Interviewer: How does a binder cover a greasy patch whose rim is made of charged side chains, glutamines and exposed backbone? That is the problem posed by this site on a tellurite resistance TerB family protein from Alphaproteobacteria.

The target: MKAISHHTALIYTMVIVSAADGSMSEKELKIIGELTKVLPSFQGFDHSRLLAVCQECAQILQEPDGADAVMGLIDEGLPDVLHETAYWVALEVALADRRIALEEVRMLDALRRRLEIDKLTAAAIERGARAKYQVA

The starting minibinder, 63 residues long: SEKARRLYRRLNAAGEALEEAIEEGAPEEVIEEIFNAFRETFARFVHRKLEEWFDDGGERRRR

The predicted pose of the binder on its target:
């Protein structure tokens, strides 16, 4: 299986977390769009390809064991330094509505395990992401 | 599963319709309507495949 780019890996991460509970809110879509425009890891990404990347993800998912294949592609497409970045973008998407569905929690746990992010680091990233959405 | 395959076929049809509408310069309202159908179907499809994966043990089955 060919390795995918780190742009594609980050997009797969965001869309499978966003869609994990069976819906993708407009808020989650706006977060995904904004992240592809502002994160340094997305420098050079062609935003007109976003639809095609989603369709490629679905094409892989439809195969038997497709979810495991997508997880493998994400891991292979990410240099080690971007594993924590991937977890962070997943949390940004999951927290967009200020509530995390059980399906999203389960997906975040699976992602943490696949990317070998220790629990202390994962908790620190979660605390930081939650702090962003605090209101007085 | 058969339900996931039906969702995937619907997703492909919506994706093709969306690409065609964009290429033909369809009105913004039409493109948005097709995109919402694509988005809904995509979310349901992904959910179904992930549910099947987690029912089968998910990441915990890996060594």
């Amino acid at each position: 299986m060919k390795a995918i780019s780190h742009h594609t890996a980050l997009i797969y991460t965001m869309v499978i977390v966003s869609a994990a509970d069976g819906s993708m809110s407009e808020k989650e879509l706006k977060i995904i769009g904004e992240l592809t425009k502002v994160l340094p890891s997305f420098q050079g990404f062609d935003h007109s390809r976003l639809l095609a990347v989603c369709q490629e993800c679905a094409q892989i998912l439809q195969e038997p064991d497709g979810a495991d294949a997508v997880m493998g592609l994400i891991d292979e497409g990410l240099p080690d330094v971007l594993h924590e970045t991937a977890y962070w973008v997943a949390l940004e998407v999951a927290l967009a509505d200020r509530r995390i569905a059980l399906e999203e929690v389960r997906m975040l746990d699976a992602l943490r395990r696949r990317l070998e992010i220790d629990k202390l680091t994962a908790a620190a990233i979660e605390r930081g992401a939650r702090a962003k959405y605090q209101v007085a | 599963s058969e339900k996931a395959r039906r969702l995937y076929r619907r997703l492909n049809a919506a994706g093709e319709a969306l690409e065609e509408a964009i290429e033909e310069g369809a009105p913004e309202e039409v493109i948005e309507e097709i995109f919402n159908a694509f988005r809904e179907t995509f979310a349901r499809f992904v959910h179904r495949k992930l549910e099947e994966w987690f029912d089968d043990g998910g990441e915990r089955r890996r060594r």

Designer: The binder lays its second helix along the site, assisted by its first helix and its tail. All structures and outcomes here are computed predictions, not measurements. We compare each mutant with the baseline, the best design so far.

Interviewer: Is the binder mutant F45I, V46R, E59V better, worse or tied?

Designer: Far worse in the prediction, with no reliable placement. Binder V46 normally sits against target I16, A19 and L61, where burying arginine's charge is probably costly. But binder F45 and E59 also make contacts, so the blame cannot be assigned to one swap.

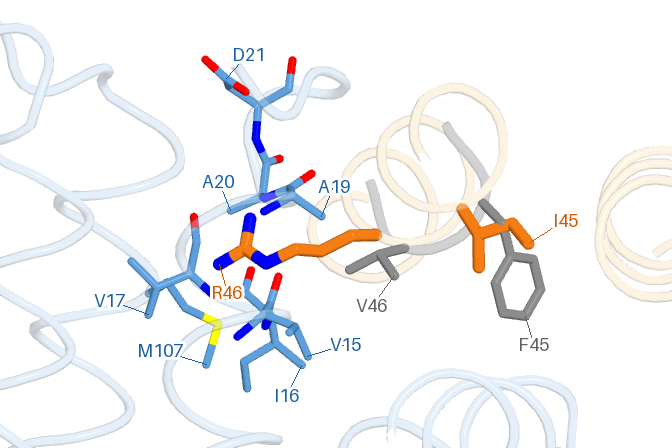
V46R and F45I, overlaid on the baseline pose near target I16, A19 and A20, with old side chains gray, new ones orange and target residues blue. Dashes in these pictures mark polar contacts in a single prediction; the text counts only contacts that most of the models share.

Interviewer: Consider F45Q, F54L and R60I. Do they raise, lower or preserve binding?

Designer: They lower predicted binding sharply. In the baseline, F45 rests on target A58, L61 and Q62, F54 covers target R106, M107 and A110, and R60 lies near the like-charged target R113. The mutant has no trustworthy pose to show which change matters.

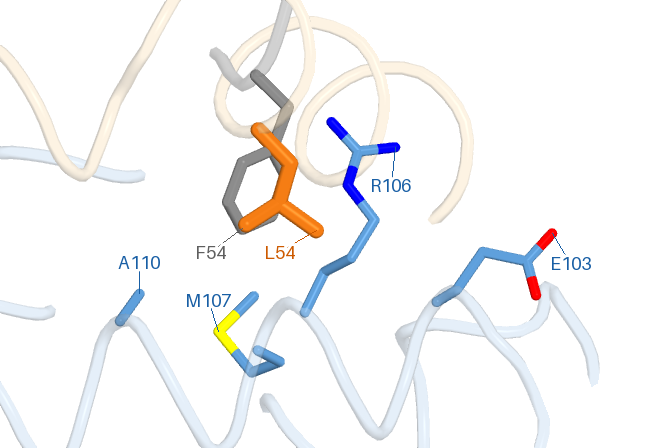
F54L beside target R106, M107 and A110.

Interviewer: Would a mutant with E51S and F54A lose grip?

Designer: Yes, its modelled grip loosens. Serine gives up the salt bridge from binder E51 to target R106, and alanine only grazes R106, where the ring also reached target M107 and A110. Either loss could outweigh removing the repulsion from target E103.

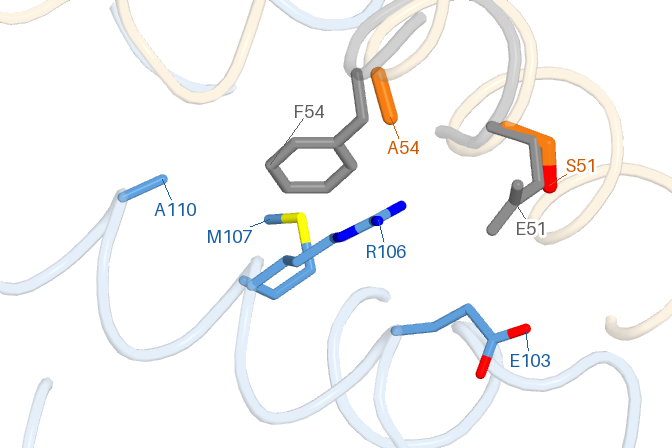
F54A and E51S near target E103, R106 and M107.

Interviewer: Would L18Q, R39L and E51D be a gain or a loss?

Designer: A predicted loss. Binder Q18 still touches target L51, and D51 keeps the bridge to target R106. Binder L39 retains target L29 but loses arginine's packing and backbone hydrogen bond with target M24. Leucine's side chain cannot donate that bond, which makes it a plausible cause.

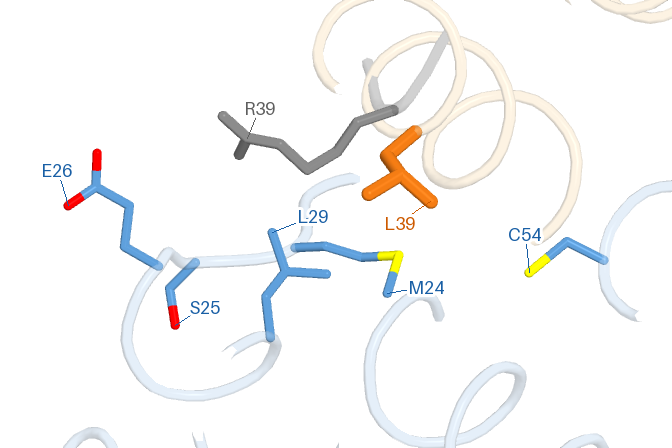
R39L beside target M24, E26 and L29.

Interviewer: Is it fair to say that Y8F with G15Q outperforms the baseline?

Designer: No, they are predicted to be on par. Binder F8 keeps tyrosine's contacts with target A58, Q59 and Q62, so the hydroxyl looks dispensable. Binder Q15 hydrogen-bonds to target Q55, which glycine hardly reached, but binder L18 leaves target L51.

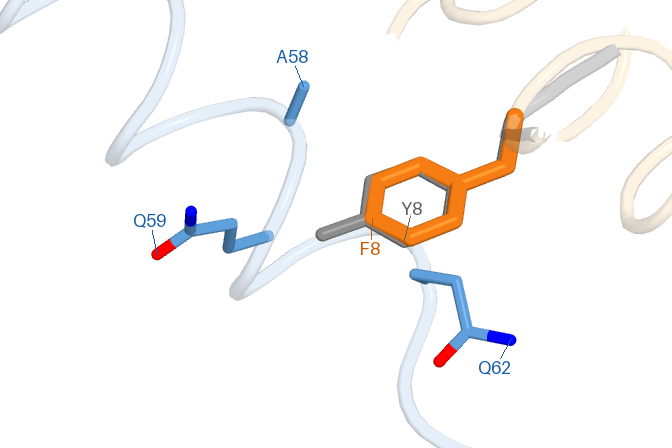
Y8F beside target A58, Q59 and Q62.

Interviewer: Do V46Q, H47Q and E51L make the binder stick better?

Designer: No, predicted binding is much worse, and the pose is uncertain. The swaps put a polar amide at valine's hydrophobic position, replace the histidine bonded to the backbone of target A20, and remove the charge paired with target R106. Any of these could hurt.

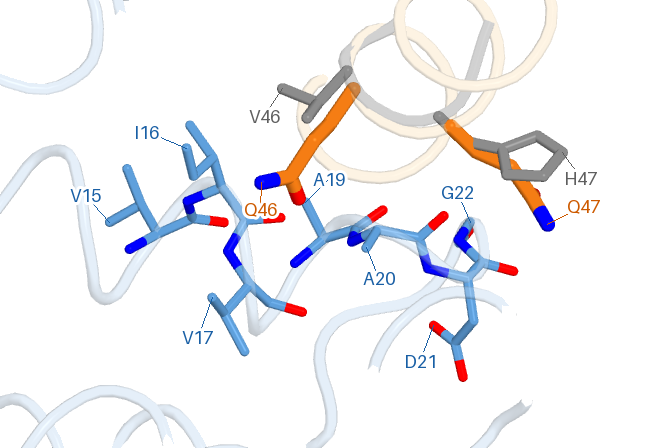
V46Q and H47Q, overlaid on the baseline pose near target I16, A19, A20 and G22.

Interviewer: Better, worse or a tie for F42R with R60Y?

Designer: Far worse, as modelled, with no dependable pose. Binder F42 nestles among target V15, A19, M24 and C54, a nonpolar pocket that probably rejects a charge. Removing binder R60's positive charge near target R113 does not rescue the mutant.

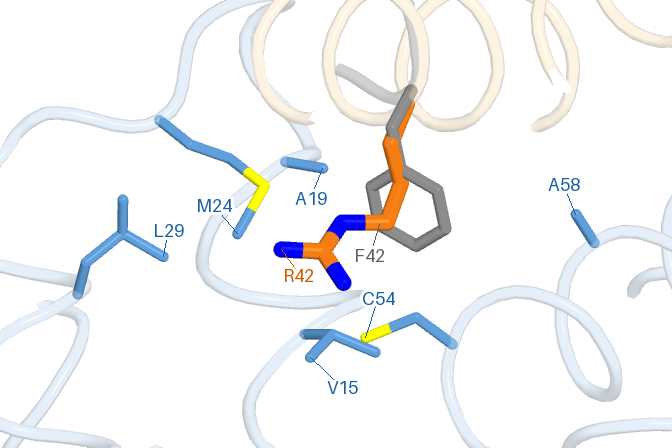
F42R, overlaid on the baseline pose among target V15, A19, M24 and C54.

Interviewer: Take R44Y, K49R and R60T. Is binding raised, lowered or preserved?

Designer: Preserved, in the prediction. Binder position 44 only brushes target G22 either way. Binder R49 keeps lysine's hydrogen bonds to the backbone of target L61 and E63 and adds one to P64, though it loses packing on Q62. Binder T60 removes a repulsion from target R113 but finds no stable partner.

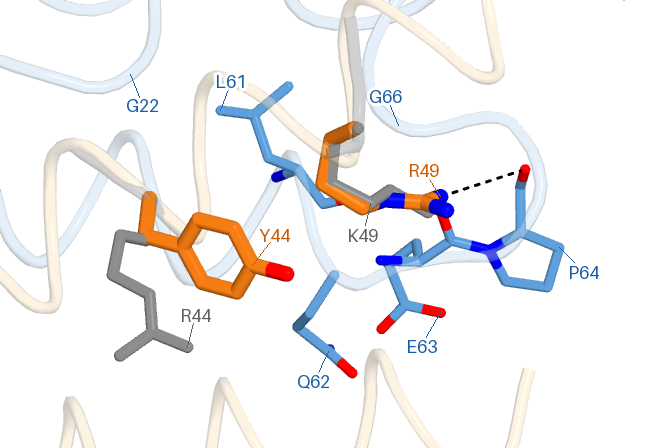
K49R and R44Y with target G22, L61, E63 and P64.

Interviewer: Would F38I with E59D loosen the grip?

Designer: No, the expected grip stays about the same. Isoleucine loses the ring's contacts with target L51 and Q55, while the shorter acid trades a salt bridge with target R114 for a bridge and backbone hydrogen bond with R113. The effects may cancel, or both may be small. The starting design remains the baseline.

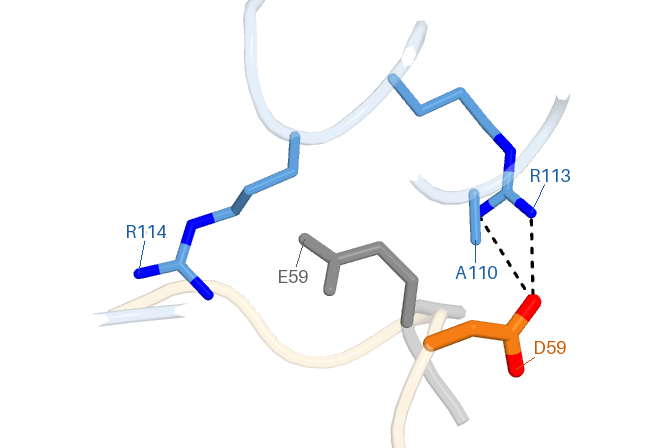
E59D near target A110, R113 and R114.

Interviewer: Are E19K, F45M and E59D a gain or a loss?

Designer: A predicted gain, and all three enter the baseline. Binder K19 packs against target L51 and hydrogen-bonds to Q55, both scarcely touched by glutamate. Flexible, nonpolar methionine keeps the ring's contacts with target A58, L61 and Q62, and binder D59 again pairs with target R113. Lysine's reach may help, but no swap is isolated.

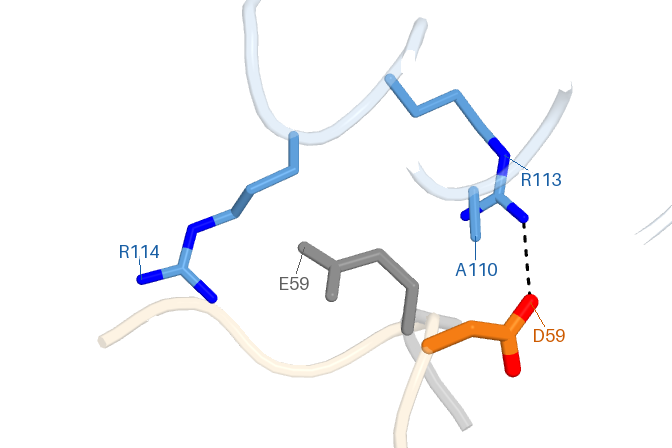
E59D with target R113, R114 and A110.

Interviewer: Does the mutant F35Y, F42W, D59K outperform this new baseline?

Designer: No, it is predicted to fall far short. Binder Y35 still meets target L29. The bulkier binder W42 reaches target C57 and bonds to the backbone of V15, but loses A19. Binder K59 forfeits the pairing with target R113. Both pocket fit and charge reversal are suspects.

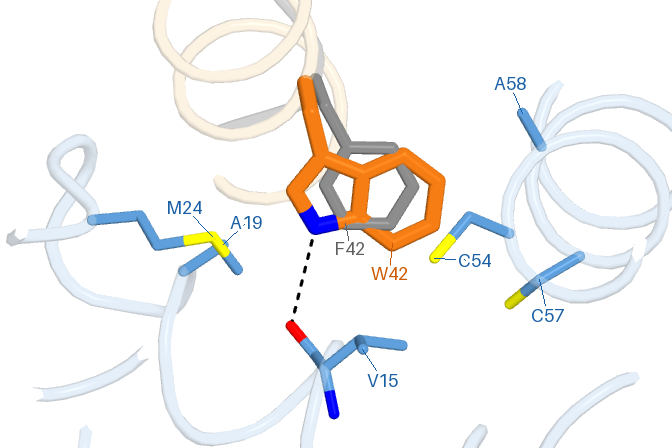
F42W among target V15, A19, M24 and C57.

Interviewer: Does the binder stick better with L11A, H47N and F54E?

Designer: No, computed binding is much worse. Alanine loses only a faint touch on target A58, and asparagine keeps the bond to target A20 while losing E103. Binder E54 forms a salt bridge with target R106 but abandons M107 and A110, suggesting that charge pairing cannot replace the ring's packing.

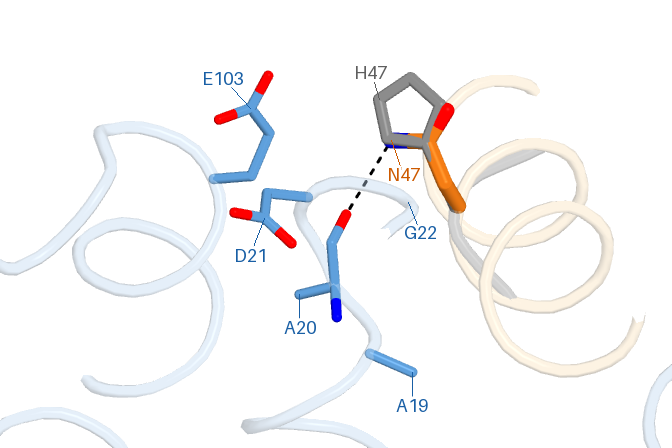
H47N beside target A20, D21, G22 and E103.

Interviewer: How would you tag F38E with K49Y: better, worse or tie?

Designer: Worse, by a large predicted margin. Glutamate holds none of phenylalanine's contacts with target L51, C54 and Q55. Tyrosine still lies against target L61 and Q62 but lacks lysine's hydrogen bond to the backbone of E63. Both losses may contribute.

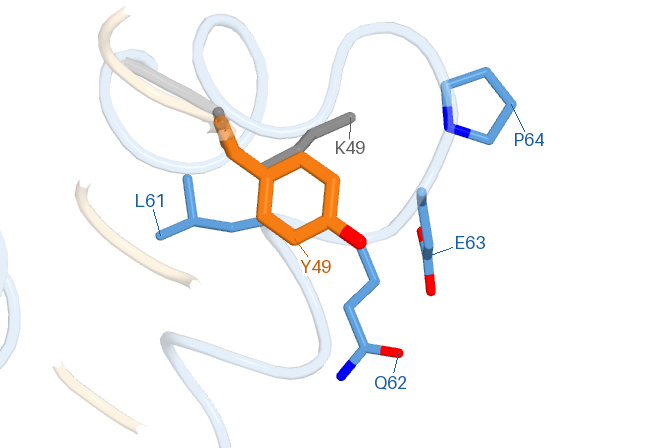
K49Y near target L61, Q62 and E63.

Interviewer: Consider K19Y and F54V. Does binding rise, fall or hold?

Designer: It falls in the prediction. Tyrosine reproduces lysine's contacts with target L51 and Q55, whereas little valine merely skims target R106 and misses M107 and A110. That points toward the lost ring, although binder D59 also loses its bridge to target R113.

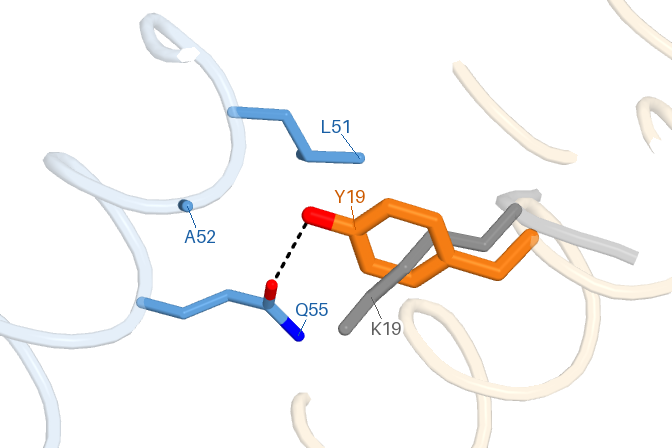
K19Y beside target L51, A52 and Q55.

Interviewer: Would Y8V, F35W and F42W cost the binder its grip?

Designer: Its modelled grip loosens greatly. Binder V8 keeps only target Q62, while binder W35 adds target L51 to its contact with L29. Binder W42 again exchanges target A19 for C57, and binder V46 loses target L61. Tryptophan may be too large for that pocket, though it never appears alone.

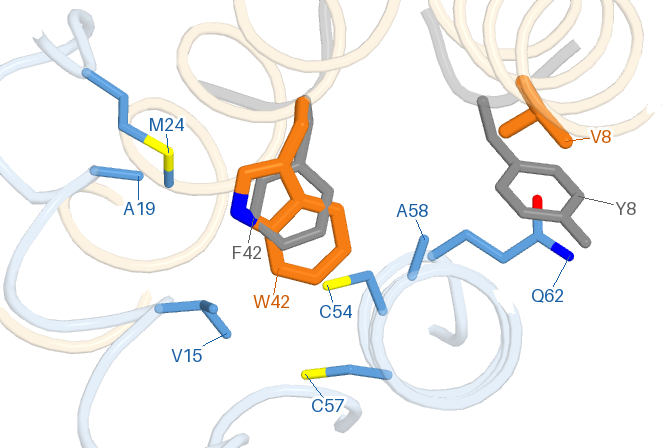
F42W and Y8V with target V15, A19, C57 and Q62.

Interviewer: Gain or loss for Y8F, K49L and F54Y?

Designer: A large predicted loss. Binder F8 keeps the old ring's contacts, but leucine cannot hydrogen-bond to target E63, and binder Y54 retains target R106 without M107 or A110. Binder V46 also leaves target I16 and L61, suggesting that the helix sits less snugly.

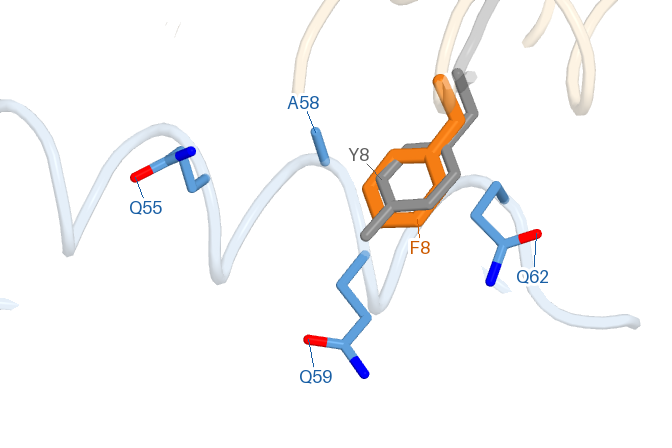
Y8F near target Q55, A58, Q59 and Q62.

Interviewer: Would you say that Y8E with M45Q outperforms the baseline?

Designer: Yes, it is predicted to, and it becomes the baseline. Both old side chains packed around target A58 and Q62. Now binder E8 makes a backbone hydrogen bond with target Q62, binder Q45 and N12 bond to it too, and binder L11 packs against target A58 and Q62. Satisfying that polar residue may outweigh the packing lost, including that of binder F42 on target A19. Glutamine at 45 also appeared in the poorly ranked mutant with F54L and R60I, so its companions seem to matter.

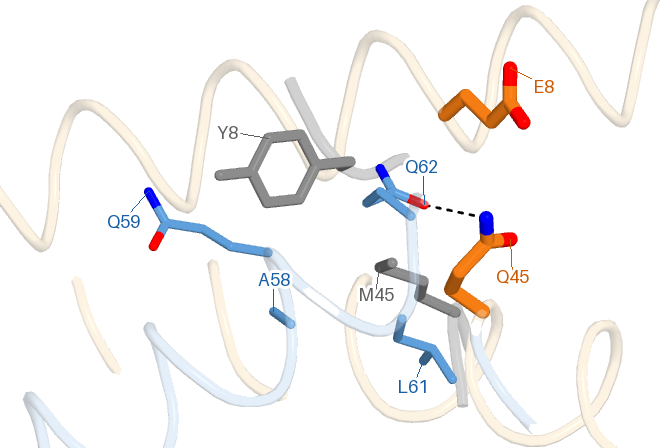
M45Q and Y8E beside target A58, Q59, L61 and Q62.

Interviewer: Which design is best overall?

Designer: That one, which differs from the start by Y8E, E19K, F45Q and E59D. It is predicted to bind better than the starting design, and its interface is modelled with confidence.

Its sequence: SEKARRLERRLNAAGEALKEAIEEGAPEEVIEEIFNAFRETFARQVHRKLEEWFDDGGDRRRR

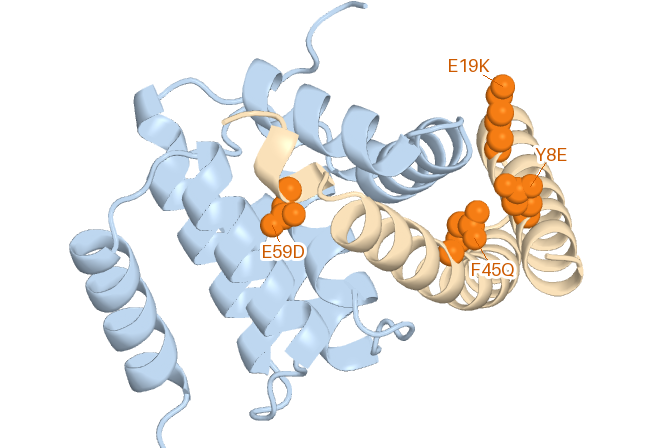
The whole final complex, with the target pale blue, the binder pale orange and side chains changed from the start as orange spheres.

Interviewer: What does this target want from a binder?

Designer: Since the swaps come in groups, the lessons for single positions are inferences. The predictions favor a nonpolar stripe on the binder's second helix: F42 against target V15 and M24, V46 against target I16, A19 and L61, and L50, W53 and F54 around target M107.

Along the rim, they favor hydrogen-bond donors that reach the target's backbone: binder R39 to target M24, H47 to target A20, and lysine or arginine at 49 to target E63. They also favor polar partners for target Q62, such as binder N12 and Q45, a long side chain at binder 19 near target Q55, and acids at binder 51 and 59 facing target R106 and R113.

They argue against charged or polar residues at binder 46, arginine or tryptophan at 42, and swaps that remove the backbone bonds at 39 or 49. They also favor keeping phenylalanine at 54, since every mutant that replaces it, even with tyrosine, is predicted to bind less well.